# A nanobody against a Rhodobacterales cold-shock protein

The target was a cold-shock protein from Rhodobacterales: MANGTVKWFNPGKGFGFIQPENGRKDVFLHISALERAGLSQIDDGQKVTFEIETGRDGRESAKDLELA

The starting nanobody, numbered sequentially along its chain, was: EVQLVESGGGVVQPGGSLRLSCAASGFAISTLLLYWYRQAAGIERELIASIDTEGYKLYVDSVKGRFTISRDNSENTMYLQMNSLRAEDTGLYYCTAVQLIQKGDSWEPKEYWGQGTLVTVSS

Predicted complex (target, then binder):
């Protein structure tokens, strides 16, 4: 489980990024993670908890998203 | 240099089915965020379905249960299976892709659009 703050999210494009609390790499946030959490959008600056999943291109993505 | 080409549109009666294809060239579809949009006359383009790089699929409520997004990485092609079509589904259907380009610890998006394929649902 990781903690972070939504850096930005574009609902029209369906993705954004989270800045993790310990601060290095941005974590990708796809709208599918919001839908699974019961959300249709999320504000910049919202604190969240999440699990990190690494994709084929090495990109870290948020999973099991919850508002903090 | 990156191109997206939609096909499979046509005229169909209400209740019918169509399968749209979006063939990509220039880079591997497996690394892209993929979307279907549609645009009816006089209305802004709307997102209707998406599939992420891990295969998670999303649909707007108006198409849930009727439309299925998928992709075939070996054919470098995304699909939209449209069933139980209604007159309200008439419009120009676009595929889009977002490439995320790594810049240090951040990612920057680059967006690509197809030309569109027309779907007409007419009784």
């Amino acid at each position: 489980m990781a903690n972070g703050t939504v850096k930005w999210f574009n609902p029209g494009k369906g993705f954004g990024f989270i800045q993790p609390e310990n601060g290095r790499k941005d974590v990708f946030l796809h709208i599918s993670a919001l839908e699974r959490a019961g959300l249709s959008q999320i504000d910049d600056g919202q604190k969240v908890t999440f699990e990190i999943e690494t994709g084929r291109d090495g990109r870290e993505s948020a999973k099991d998203l919850e508002l903090a | 240099e990156v191109q997206l080409v939609e096909s499979g549109g046509g005229v169909v009666q209400p209740g019918g089915s169509l399968r749209l294809s979006c063939a990509a060239s220039g880079f591997a579809i497996s690394t892209l965020l993929l979307y279907w949009y549609r645009q009816a006359a006089g209305i802004e383009r709307e997102l209707i379905a998406s599939i992420d790089t891990e295969g998670y699929k999303l649909y707007v409520d108006s198409v849930k249960g009727r439309f299925t997004i998928s992709r075939d990485n070996s054919e470098n092609t995304m699909y939209l299976q449209m069933n139980s079509l209604r007159a309200e589904d008439t419009g120009l259907y676009y595929c889009t892709a977002v490439q995320l380009i790594q810049k240090g610890d951040s990612w920057e998006p680059k967006e690509y659009w197809g030309q569109g394929t027309l779907v007409t649902v007419s009784s």

All structures and binding outcomes described here were predicted by computation, and none was measured.

## CDR3 and the target's basic loop

The first round made Gln102Glu + Asp105Asn in the binder's CDR3. Gln102 had grazed target Lys25, while Asp105 lay against Lys25, formed a salt bridge with Arg24 and hydrogen-bonded to Asp26, backbone to backbone. The variant ranked higher and became the incumbent. Glu102 formed a salt bridge with Lys25, and Asn105 kept the backbone bond but released Arg24. The new ion pair may have outweighed the old, though neither substitution was tested alone.

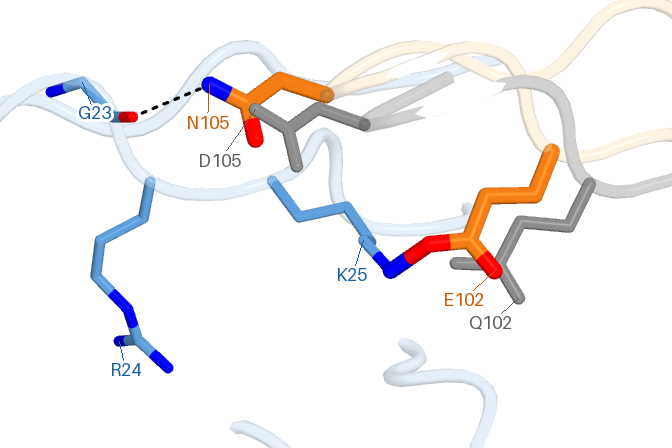
Gln102Glu + Asp105Asn beside target Gly23, Arg24 and Lys25, with old side chains gray, new ones orange and target residues blue. The close-ups each come from a single predicted structure, whose polar contacts are dashed; the text counts only contacts that most of the models share.

Leu58Lys + Glu102Lys changed a CDR2 leucine resting on target Ile31 and the glutamate paired with Lys25. It scored below the incumbent. Lys58 kept Ile31 and added a salt bridge to target Glu35, but Lys102 brought a positive charge close to Lys25, a repulsion that plausibly cost more.

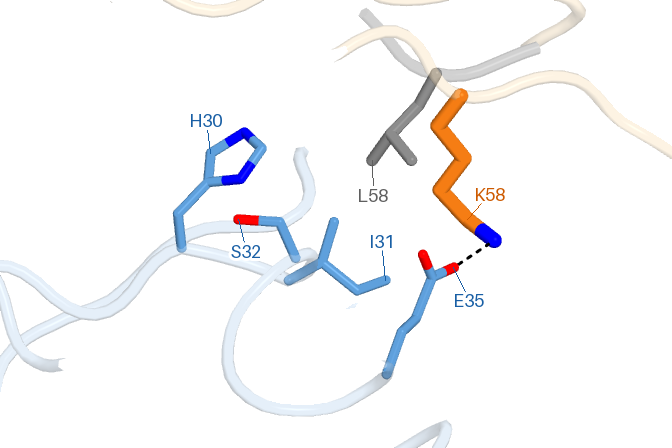
Leu58Lys near target His30, Ile31, Ser32 and Glu35.

## CDR3 on and around the aromatic strands

In Leu100Phe + Asn105Met, the original leucine touched target Phe15, Phe17, Phe28 and Arg59, and the asparagine met Lys25 and the Asp26 backbone. The pair ranked about level with the incumbent and was not kept. Phe100 had the leucine's partners, while Met105 added contact with Arg24 and preserved the backbone bond, which needs no particular side chain.

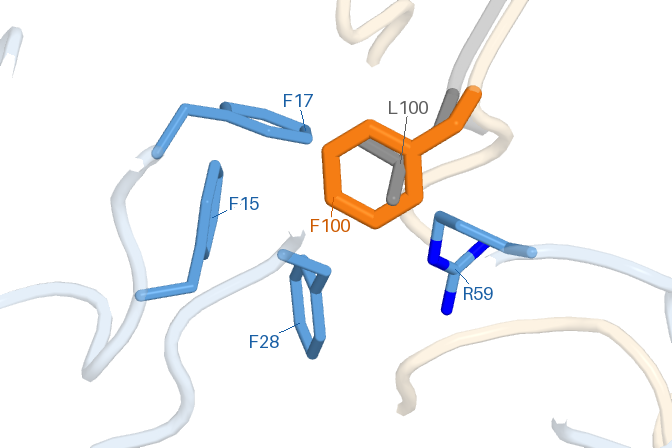
Leu100Phe among target Phe15, Phe17, Phe28 and Arg59.

Val98Met + Leu100Trp altered the same leucine and a valine lying against target Phe15. This design was expected to be a weaker binder. It could not be placed reliably on the target, so crowding of the aromatic surface by two larger side chains remained a conjecture.

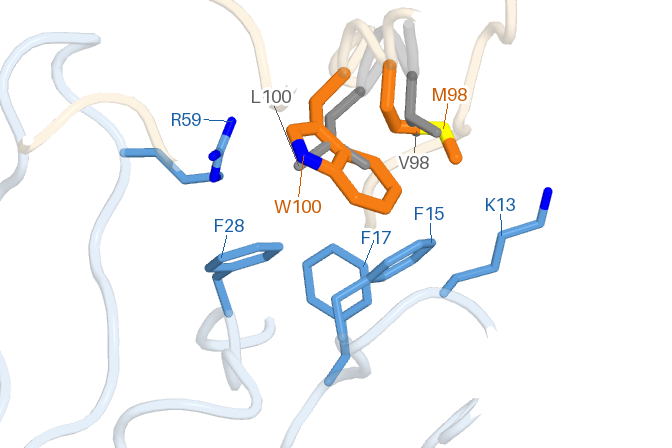
Val98Met + Leu100Trp with target Lys13, Phe15, Phe17, Phe28 and Arg59.

Trp107Gln replaced the indole that rested on target Phe17 and Arg59. The result was inferior by the score, and its binding geometry was uncertain. As a lone substitution, it suggested that the ring mattered: a flat aromatic surface suits both a phenyl group and arginine's guanidinium.

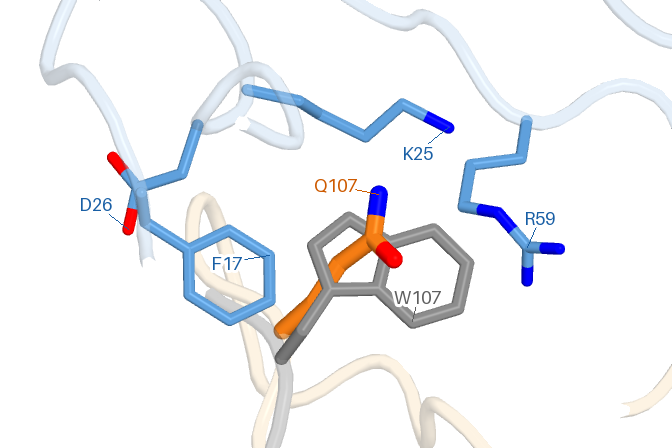
Trp107Gln with target Phe17, Lys25, Asp26 and Arg59.

Next came Gly104Asn + Ser106Arg, at a glycine that brushed target Lys25 and a serine hydrogen-bonded to Lys7. It ranked lower, with no dependable model of the complex. Arginine may have been repelled by Lys7, or the loop may have needed glycine's flexibility.

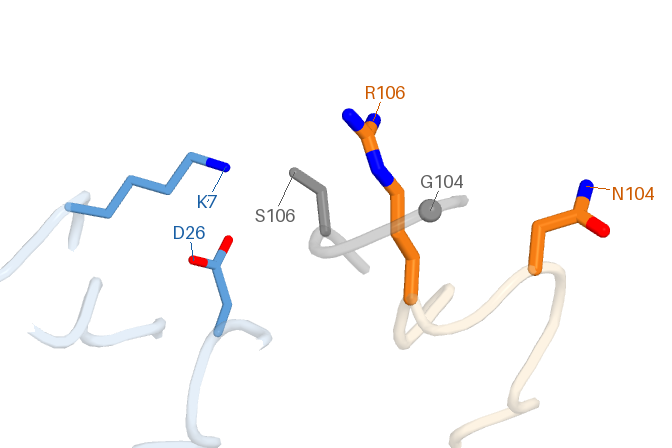
Gly104Asn + Ser106Arg near target Lys7 and Asp26.

Ser106Tyr + Trp107Leu exchanged both the serine bonded to target Lys7 and the tryptophan on Phe17 and Arg59. The variant scored below the incumbent, and its placement was unresolved. Loss of the ring at 107 would agree with Trp107Gln, although bulk at 106 could also have contributed.

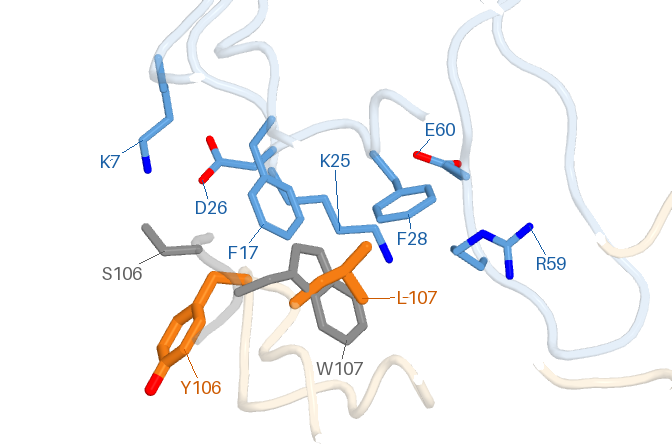
Ser106Tyr + Trp107Leu amid target residues including Lys7, Phe17, Phe28 and Arg59.

## CDR1

Ile29Phe changed a binder residue that had no persistent contact with the target. The design ranked higher and was carried forward. Phe29 had no persistent contact either, so direct contacts did not explain the gain; an effect on the shape of CDR1 was one possibility.

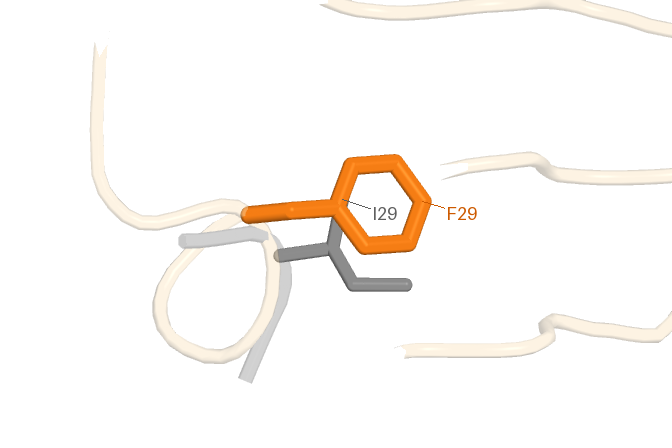
Ile29Phe, with no target residue near enough to be drawn.

## Around target Lys13, Phe15 and the helix

Ser106Lys + Glu111Trp replaced the partners of two target lysines, the serine bonded to Lys7 and a glutamate that formed a salt bridge with Lys13 in the incumbent. A much weaker binder was predicted. Lys106 scarcely reached Lys7 and Asp26, Trp111 lay against Lys13 and Phe15, and binder Leu33 and Leu100 both lost Phe15. The added ring apparently could not repay the lost polar links and disturbed packing.

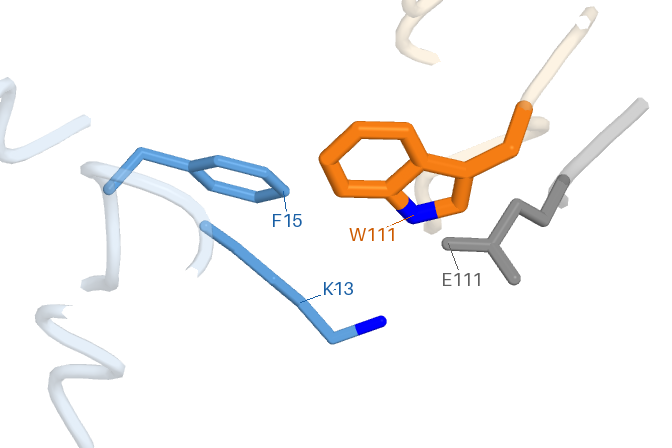
Glu111Trp beside target Lys13 and Phe15.

Leu100Tyr + Pro109Phe put aromatic rings in place of the leucine on the target's phenylalanine cluster and a proline touching Trp8 and Phe15. It scored far below the incumbent and gave no trustworthy binding geometry. Since phenylalanine had been tolerated at 100, suspicion fell on the tyrosine hydroxyl or the bulk at 109.

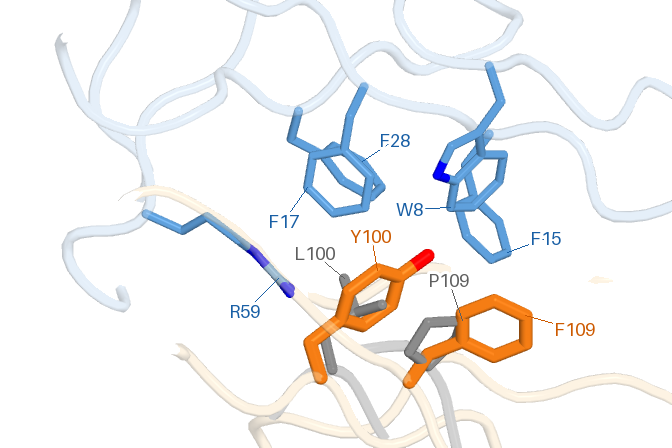
Leu100Tyr + Pro109Phe with target Trp8, Phe15, Phe17, Phe28 and Arg59.

The following round tried Tyr56Asn + Asn105Glu. In CDR2, Tyr56 had touched target His30 and Ser32 and hydrogen-bonded to Glu35 in the helix; Asn105 had touched Lys25 and bonded to the Gly23 and Asp26 backbones. The combination was inferior by the score. Asn56 retained only Ser32, while Glu105 traded the Gly23 bond for a salt bridge with Arg24. Either loss could have mattered, and the restored ion pair did not compensate.

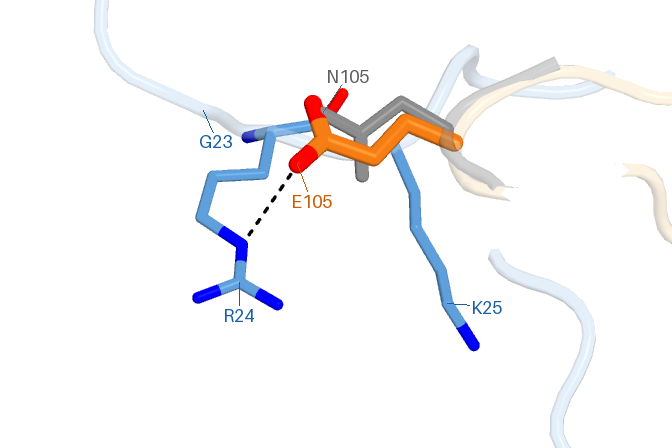
Asn105Glu beside target Gly23, Arg24 and Lys25.

Val98Asp + Pro109Val changed two CDR3 residues lying on target Phe15, the proline also meeting Trp8. This variant ranked far higher and became the incumbent. Asp98 formed a salt bridge with target Lys13 and Val109 kept both aromatic partners, although binder Tyr35 and Tyr37 lost their hydrogen bonds to Lys13. A second carboxylate at that lysine, alongside Glu111, was a plausible benefit, but the valine's share could not be separated.

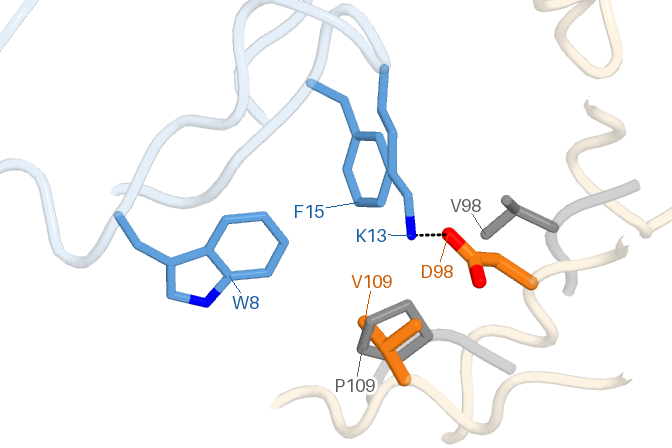
Val98Asp + Pro109Val with target Trp8, Lys13 and Phe15.

Leu58Val + Val109Phe shortened the leucine on target Ile31 and enlarged the valine on Trp8 and Phe15. By the score it was greatly inferior. Val58 hardly reached Ile31, Phe109 touched Lys13 as well as both rings, and binder Asp52 lost its hydrogen bond to target His30. Both designs carrying Phe109 had fallen steeply, hinting that it was too large, though it never appeared alone.

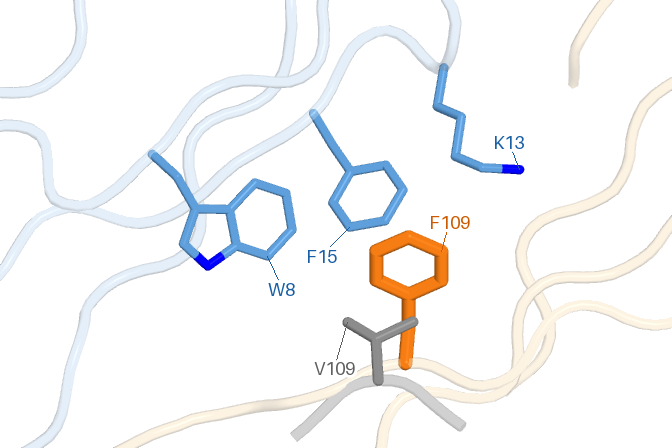
Val109Phe with target Trp8, Lys13 and Phe15.

## The binder's aromatic side chains

Tyr35Leu + Tyr56Pro replaced a CDR1 tyrosine lying against target Lys13 and the CDR2 tyrosine, which now contacted His30, Ile31 and Glu35. It scored about the same, and the incumbent stayed. Leu35 still met Lys13, Pro56 kept only His30, and binder Asp52 gained a salt bridge with target Arg59. Neither tyrosine seemed indispensable, although that new bridge may have masked a loss.

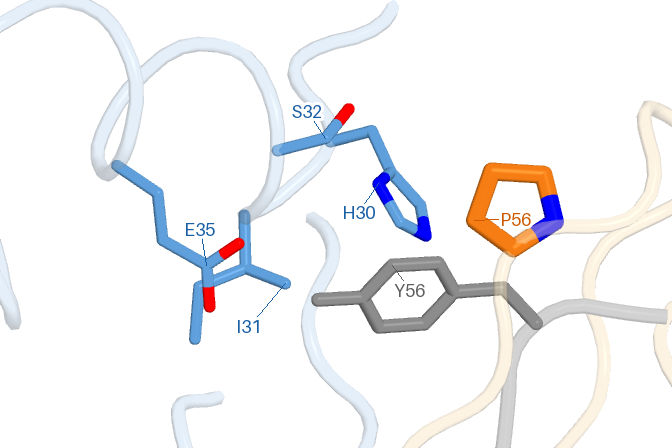
Tyr56Pro near target His30, Ile31, Ser32 and Glu35.

Tyr35Phe + Ser50Asp involved the same tyrosine on target Lys13 and a CDR2 serine at the fringe of Gly12 and Lys13. The design ranked lower. Both new residues lay against Lys13, so the contacts offered no clear cause. Asp50 formed no salt bridge, and partly burying its charge may have been costly.

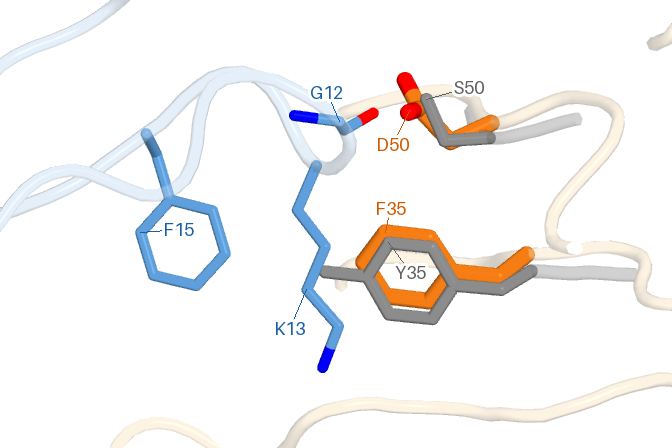
Tyr35Phe + Ser50Asp with target Gly12, Lys13 and Phe15.

Trp107Tyr returned to the CDR3 ring on target Phe17 and Arg59. Predicted binding was essentially unchanged, and tryptophan was retained. Tyr107 kept both partners and also reached Lys25. Set beside the glutamine and leucine variants, this suggested a need for an aromatic ring that either residue could meet.

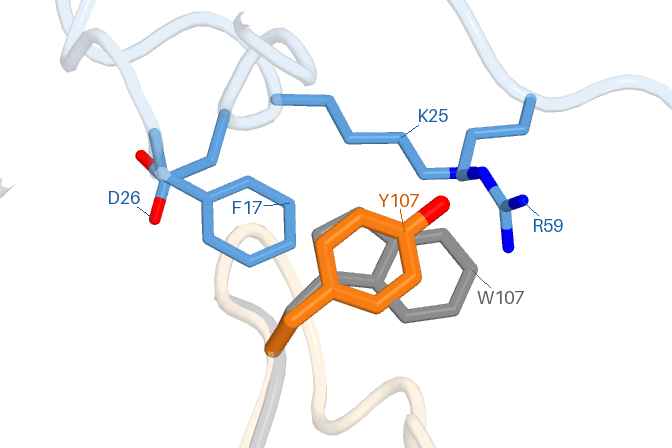
Trp107Tyr with target Phe17, Lys25, Asp26 and Arg59.

## The whole interface

The best design carried Ile29Phe + Val98Asp + Gln102Glu + Asp105Asn + Pro109Val, ranked far higher than the start and had a confidently predicted interface: EVQLVESGGGVVQPGGSLRLSCAASGFAFSTLLLYWYRQAAGIERELIASIDTEGYKLYVDSVKGRFTISRDNSENTMYLQMNSLRAEDTGLYYCTADQLIEKGNSWEVKEYWGQGTLVTVSS

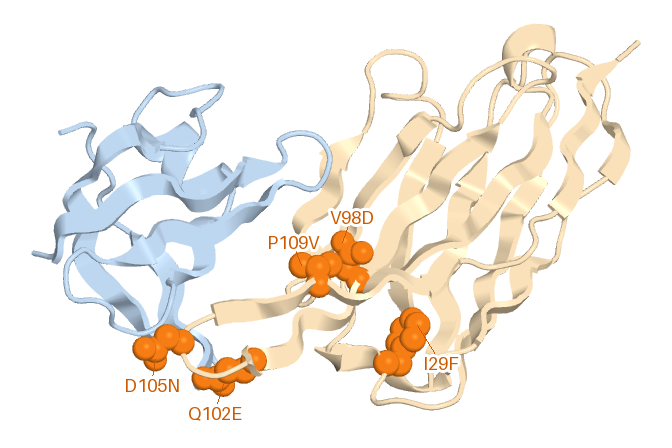
The final complex, with the target pale blue, the binder pale orange and side chains that differ from the start as orange spheres.

The predictions favored a binder that covered the target's aromatic strands with moderately sized hydrophobic residues: Leu33 on Phe15, Leu100 on Phe15 and Phe28, and Val109 on Trp8 and Phe15. They also favored an aromatic ring at binder position 107, against Phe17 and Arg59.

Around that core, the preferred design gave target lysines polar partners, with Asp98 and Glu111 for Lys13, Glu102 for Lys25 and the small Ser106 for Lys7. Binder position 105 held the Asp26 backbone with varied side chains, Leu58 covered target Ile31, and the binder's Phe29 helped without steady contact.

The predictions disfavored losing the ring at 107. On the less certain evidence of paired substitutions, they also argued against a positive charge at 102, a large residue at 106, tryptophan or tyrosine at 100, phenylalanine at 109 and removal of the acid at 111.